# Designing a minibinder for ribosomal protein uL22

The target is the bacterial large ribosomal subunit protein uL22.

Target sequence: METKAVAKYIRISPRKARRAVDMIRGRQVEDALTILKFSPLGAARPVAKVVASAAANAEKNLHIKPESLYVSEAFANEGPTLKRFRPRAYGRASRINKRTSHITVVVAEREEG

Starting binder: SQAAMEARVWELIEQALEAGDFDRLRRIMRLVRASGNKDLFQNALLSIENILEDEAEEAGEEEEHQ

Folding the sequences together gives this model.
């Protein structure tokens, strides 16, 4: 049984997002959250939220204990560069021009635990 | 199909983000919640929360008076 969570339009470069997901791929969810908690990477916080969301979904919908979950897949894809993230009246939103990433985390139950 | 519905929701979210239309984002979230698609709602909420947090951090530090 697998459950995934996706966070799109995260204002972190794909390179930074990929570093964060690479640290947690294959790890148990609790370990992954700990690694991200102490990571200095800017993408660590958004990735941690995606991991926690996937784990919460698995617990809530599939009744799988968080301790039995591991990160079976984790990846970041490039999203659009958002030019006008601020309110619509901002014709010259000078520095809203940020690259974004789409972060996906899949958690699965360890069957042989 | 559910996959097609999810793709349309994400397109609507992206369009609202590019327009900076947060009222539309809230309306989209209400529609997704009402649809009963719990996974889509959680993913969309997660995405929007991260965007709002990044925006608040930048606005609170130096965004407006650089």
């Amino acid at each position: 049984m697998e459950t995934k969570a996706v966070a799109k339009y995260i204002r972190i470069s794909p390179r930074k997002a990929r570093r964060a997901v690479d640290m947690i791929r294959g790890r148990q969810v609790e370990d992954a959250l700990t690694i991200l908690k102490f990571s200095p990477l800017g993408a660590a916080r958004p990735v941690a939220k995606v991991v926690a969301s996937a784990a919460a979904n698995a617990e809530k919908n599939l009744h799988i204990k968080p301790e039995s979950l591991y990160v079976s897949e984790a990846f970041a894809n490039e999203g659009p560069t958002l030019k006008r993230f601020r309110p619509r009246a901002y014709g010259r939103a000078s520095r809203i021009n940020k690259r974004t990433s789409h972060i996906t985390v899949v958690v699965a139950e360890r069957e042989e635990g | 199909s559910q996959a097609a519905m999810e793709a349309r929701v994400w397109e609507l979210i992206e369009q609202a983000l590019e327009a900076g239309d947060f009222d539309r984002l809230r309306r989209i979230m209400r529609l997704v919640r009402a649809s009963g698609n719990k996974d889509l709602f959680q993913n969309a909420l997660l995405s929007i929360e991260n965007i709002l947090e990044d925006e608040a951090e930048e606005a609170g530090e130096e965004e407006e008076h650089q």

All structures and binding changes here are computed from modelled interfaces rather than measured.

Mutant 1. Asp54→Trp is predicted to be inconsequential. Asp54, in the binder's third helix, only grazes target Arg11, whereas tryptophan lies against target Arg11 and Lys98. The extra contact brings no evident gain, and the starting design remains the reference.

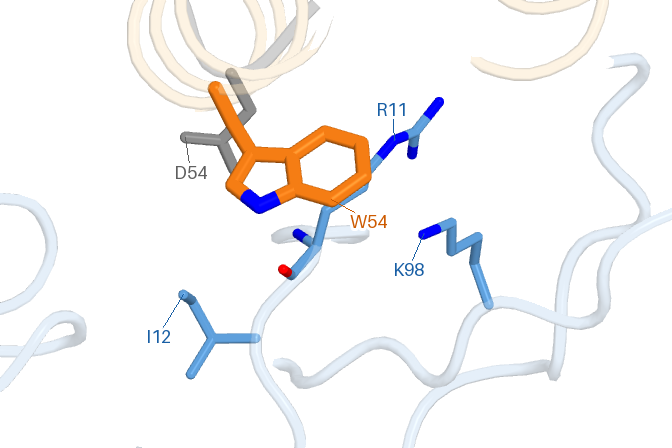
Asp54→Trp, with the old side chain gray, the new one orange and target Arg11, Ile12 and Lys98 blue. The close-ups each come from a single predicted structure, whose polar contacts are dashed; the text follows the consensus of the predictions, so the two can differ.

Mutant 2. Ala19→Asn + Asn50→His is a probable wash for binding. Position 19, in helix 1, makes no lasting target contact either way. In helix 3, Asn50 rests on target Ile10, while histidine just brushes target Arg11. Binder Glu53 also loses its salt bridge to target Lys49, at no apparent net cost.

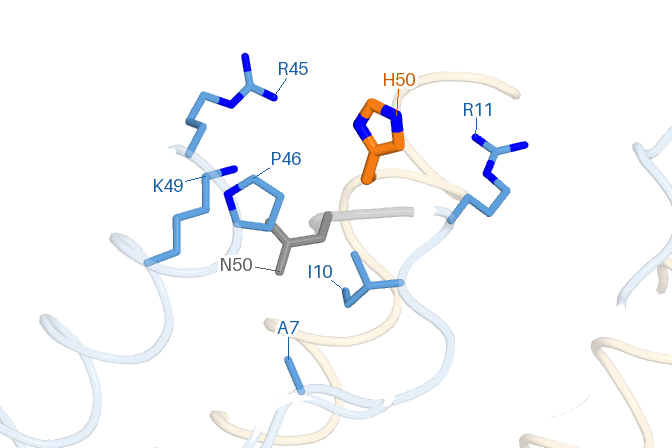
Asn50→His near target Ile10, Arg11 and Lys49.

Mutant 3. The predicted effect of Ser47→Val is a reduction in binding. Ser47, in helix 3, sits against target Lys8 and hydrogen-bonds to its backbone. Valine has no hydroxyl to make that bond, which may explain why the mutant finds no reliable binding position.

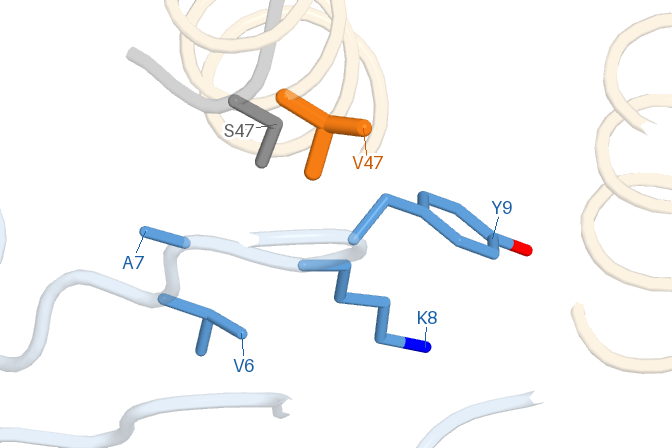
Ser47→Val beside target Lys8 and Tyr9.

Mutant 4. Glu14→Asp is modelled as a worse binder than the reference. Glu14, in helix 1, touches and hydrogen-bonds to target Tyr9. Aspartate holds the same charge on a shorter arm, perhaps placing it badly, but the modelled complex is too uncertain to tell.

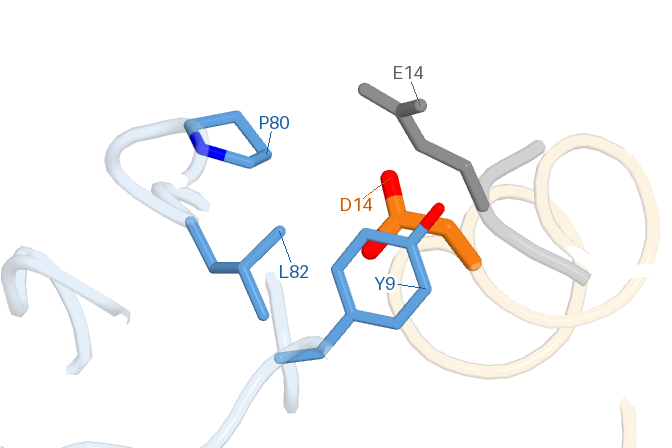
Glu14→Asp overlaid on the reference pose, near target Tyr9, Pro80 and Leu82.

Mutant 5. Trp10→Ile is expected to leave the binder less able to bind. Trp10, in helix 1, covers target Lys8 and Tyr9 and makes a backbone hydrogen bond with Tyr9. The mutant has no dependable placement, plausibly because isoleucine cannot replace the broad aromatic surface.

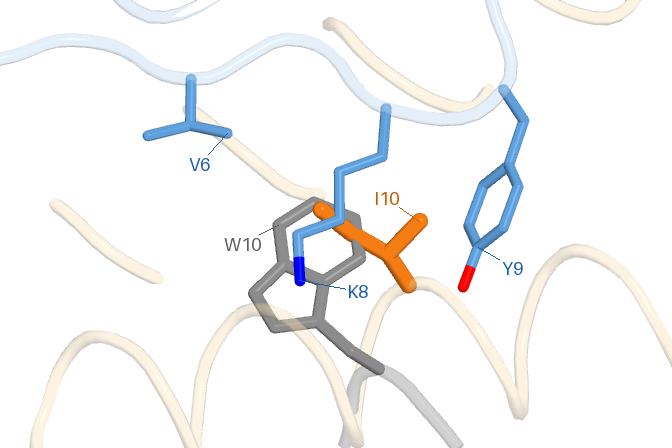
Trp10→Ile overlaid on the reference pose, beside target Lys8 and Tyr9.

Mutant 6. Glu14→Asn comes out neutral in the prediction. Asparagine drops the hydrogen bond to target Tyr9 but still touches that ring and adds target Leu82, while binder Leu17 loses contact with Tyr9. Asparagine is about the size of aspartate, so shortness alone probably does not explain mutant 4.

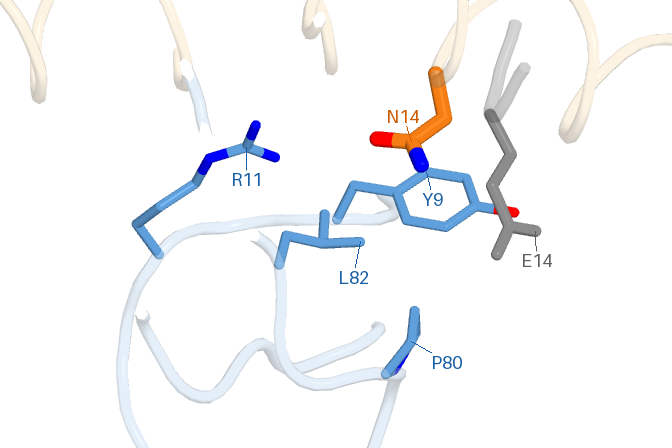
Glu14→Asn beside target Tyr9 and Leu82.

Mutant 7. Ser47→Asp + Ile51→Asp is a probable impairment, with no trustworthy modelled complex. One carboxylate replaces the hydroxyl at the backbone of target Lys8, and the other replaces a helix 3 hydrophobe lying on target Tyr9 and Phe85. Burying either charge could be costly, though their effects cannot be separated.

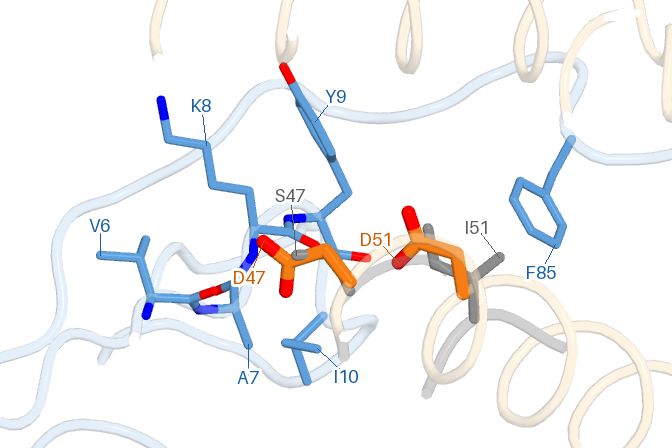
Ser47→Asp + Ile51→Asp overlaid on the reference pose, near target Lys8, Tyr9 and Phe85.

Mutant 8. The computed effect of Ser47→Thr is an improvement, and it becomes the reference. Threonine keeps serine's contact and hydrogen bond with target Lys8, and binder Glu18 now reaches target Leu82. The added methyl may make the fit snugger. Valine has nearly the same shape yet fares worse, which points to the hydroxyl as necessary.

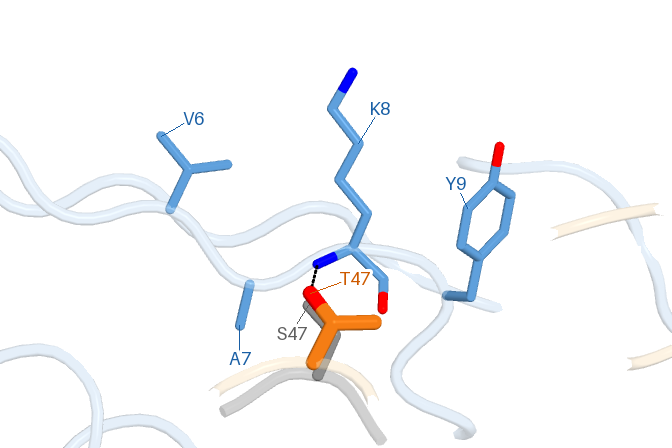
Ser47→Thr beside target Lys8 and Tyr9.

Mutant 9. Thr47→Leu + Glu55→Asp is predicted to bind far worse than the reference. Leucine removes the hydroxyl at target Lys8 and adds bulk, while aspartate shortens a helix 3 side chain that rests on target Arg84. No clear binding position emerges. Mutant 3 makes position 47 the likelier cause, but neither substitution is isolated.

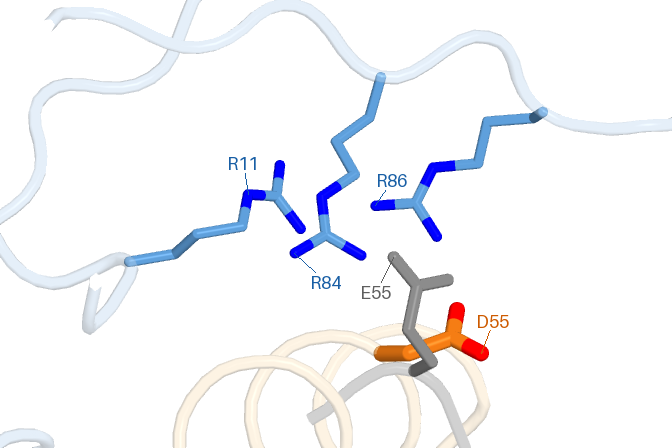
Glu55→Asp overlaid on the reference pose, near target Arg11, Arg84 and Arg86.

Mutant 10. Asn50→Leu + Asp54→Arg is expected to strengthen binding, and both are carried forward. Leucine keeps asparagine's contacts with target Ile10 and Pro46 and adds target Lys49, plausibly suiting this largely nonpolar patch. Arginine gives up the salt bridge that Asp54 makes to target Arg11 in the reference, and only skims target Arg11, Ile12 and Gly42. Binder Glu49 and Glu55 gain salt bridges to target Lys49 and Arg86, respectively. Binder Ile51 gains contact with target Tyr9 as helix 1 loosens its hold there. The credit belongs to the pair.

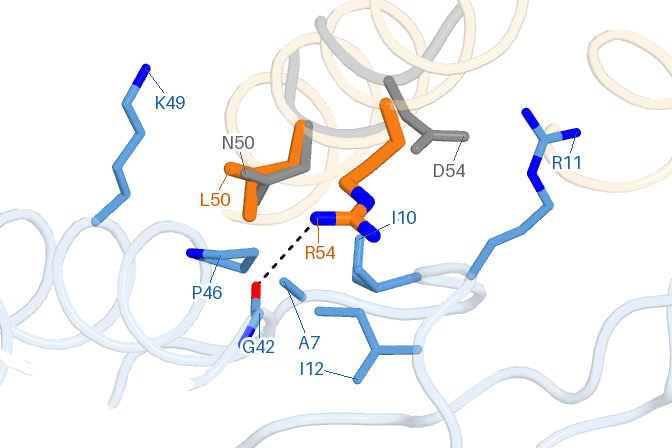
Asn50→Leu + Asp54→Arg near target Ile10, Arg11, Pro46 and Lys49.

Mutant 11. Ile51→Val is judged beneficial by the model and joins the reference. Both side chains lie on target Tyr9, but valine is one carbon smaller. Binder Trp10 recovers its backbone hydrogen bond with Tyr9, and binder Leu17 and Glu18 regain target Tyr9 and Leu82, respectively. The trimming may let helix 1 settle closer.

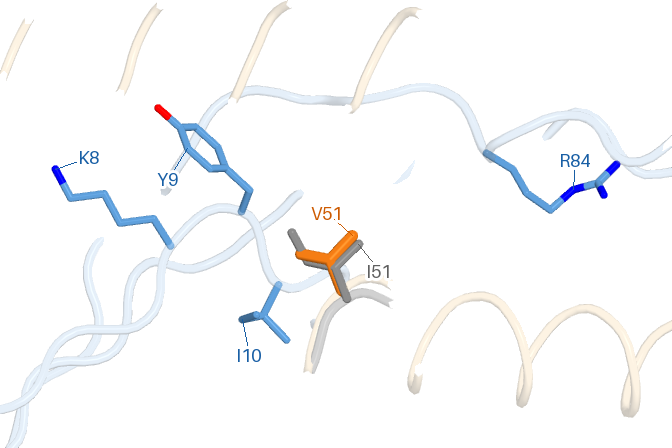
Ile51→Val beside target Tyr9.

Mutant 12. Glu14→His is a probable improvement in the model and is retained. Glutamate here touches only target Tyr9, while histidine also reaches target Pro80, perhaps because a flat ring suits these two cyclic side chains. Binder Arg54 is no longer close to the like charge of target Lys98, although binder Leu17 and Phe22 lose target Tyr9 and Phe85, respectively.

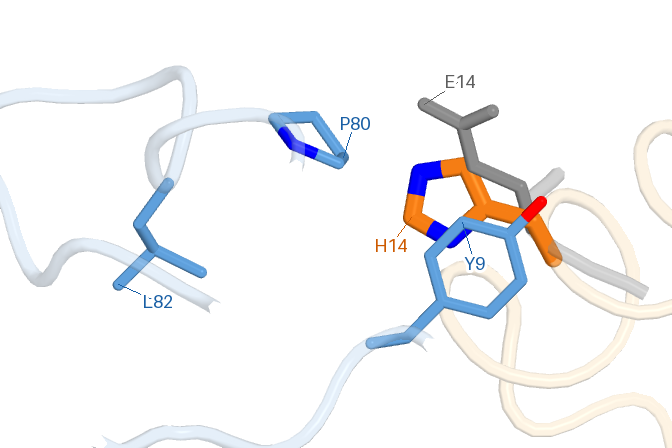
Glu14→His near target Tyr9, Pro80 and Leu82.

Mutant 13. The predicted effect of Leu17→Val + Met29→Arg is better binding, and the pair enters the reference. Leu17 has no stable contact by now, whereas valine meets target Tyr9 and Leu82. Position 29, in helix 2, stays off the interface. Binder Ile13 regains Tyr9, binder Asp39 forms a salt bridge to target Lys60, and binder Gln42 hydrogen-bonds to target Asn57, while binder Trp10 loses its backbone bond. Valine is the more direct explanation, but an indirect role for arginine remains possible.

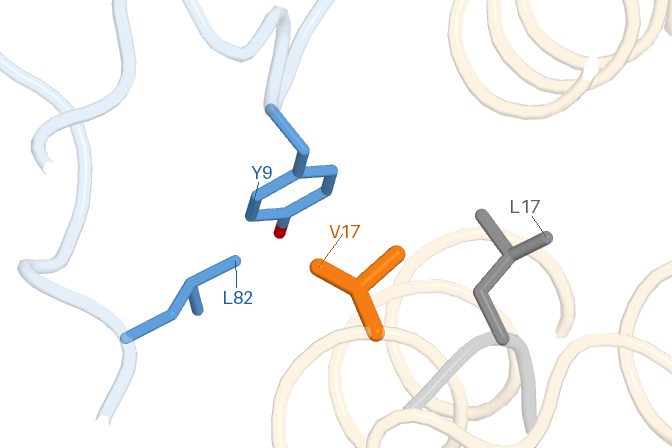
Leu17→Val beside target Tyr9 and Leu82.

Mutant 14. Leu46→Lys is modelled as a weaker binder than the reference. Leu46, in helix 3, nestles among target Ala7, Val50 and Ser53, while lysine only grazes Ser53. Binder Asn43 also loses target Ala5, and binder Glu53 its salt bridge to target Arg45. A charged side chain seems ill suited to this mostly nonpolar site.

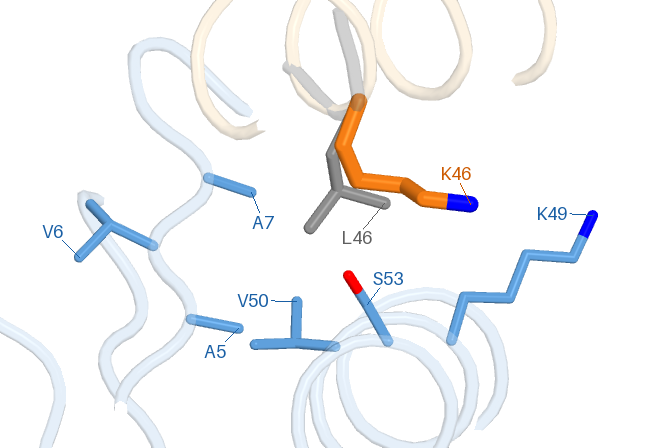
Leu46→Lys near target Ala7, Val50 and Ser53.

Mutant 15. Leu46→Ile + Arg54→His is expected to reduce binding. Of leucine's three target partners, isoleucine keeps only Ser53. Histidine still touches target Arg11 but lacks the hydrogen bond that Arg54 now makes to its backbone. New hydrogen bonds from binder Gln42 to target Ser53 do not appear to compensate, and either substitution could be responsible.

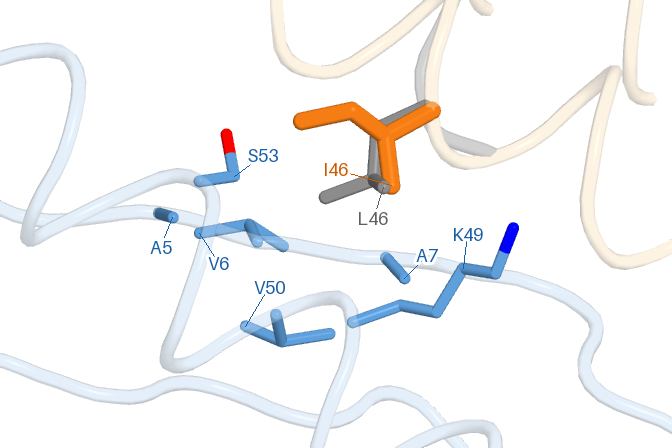
Leu46→Ile near target Ala7, Val50 and Ser53.

Mutant 16. Thr47→Met + Leu50→Val is predicted to be strongly detrimental. Methionine removes the hydroxyl at target Lys8, and valine offers less reach toward target Ile10, Pro46 and Lys49. The model cannot place this mutant reliably, echoing earlier hydroxyl losses at position 47, though valine may contribute.

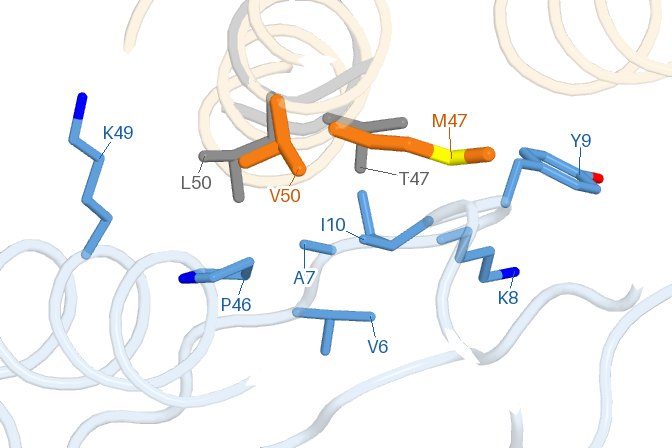
Thr47→Met + Leu50→Val overlaid on the reference pose, near target Lys8, Ile10, Pro46 and Lys49.

Mutant 17. Leu50→Thr + Arg54→Ala is a probable impairment of binding. Threonine keeps all of leucine's target partners, but alanine loses both the packing and the backbone hydrogen bond at target Arg11. That loss is the visible change, although a smaller, more polar residue at position 50 may also matter.

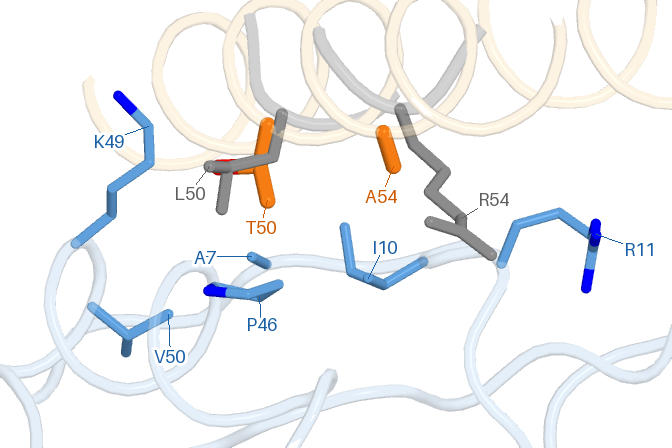
Leu50→Thr + Arg54→Ala near target Ile10, Arg11, Pro46 and Lys49.

Mutant 18. The computed effect of Thr47→Gln is a large reduction in binding, with no convincing complex. Glutamine can form hydrogen bonds, but it is probably too long for the spot threonine occupies against the backbone of target Lys8. Polarity alone seems insufficient here.

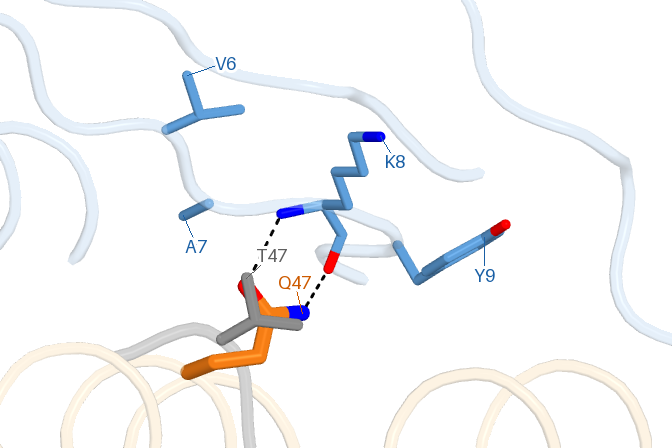
Thr47→Gln near target Lys8 and Tyr9.

The best design is mutant 13, which has a confidently modelled interface and is predicted to bind far better than the start. It carries Glu14→His + Leu17→Val + Met29→Arg + Ser47→Thr + Asn50→Leu + Ile51→Val + Asp54→Arg.

Final binder: SQAAMEARVWELIHQAVEAGDFDRLRRIRRLVRASGNKDLFQNALLTIELVLEREAEEAGEEEEHQ

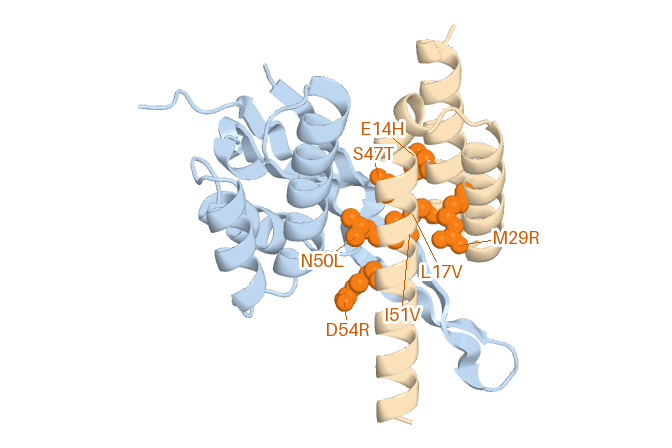
The final complex, with the target pale blue, the binder pale orange and side chains that differ from the start as orange spheres.

The predictions favor a binder that grips the target strand from Ala5 to Ile10 and the neighboring helix. Binder position 47 needs a small hydroxyl side chain, preferably threonine, to bond to the backbone of target Lys8. Target Tyr9 is best surrounded by the binder's aromatic Trp10 and His14 and compact hydrophobic Ile13, Val17 and Val51.

On binder helix 3, the model prefers leucine at 46 and the combination of leucine at 50 with arginine at 54, which reaches the backbone of target Arg11. Binder Asn43 bonds to the backbone of target Val6. Acidic binder residues 39, 53 and 58 pair with target Lys60, Arg45 and Lys49, and Arg11, respectively, though these positions are untested.

The predictions argue against long or hydroxyl-free side chains at binder position 47, isoleucine at 10, aspartate at 14 and lysine at 46. Although the target is rich in positive charge, the modelled gains seem to come mainly from close fit and well-placed hydrogen bonds.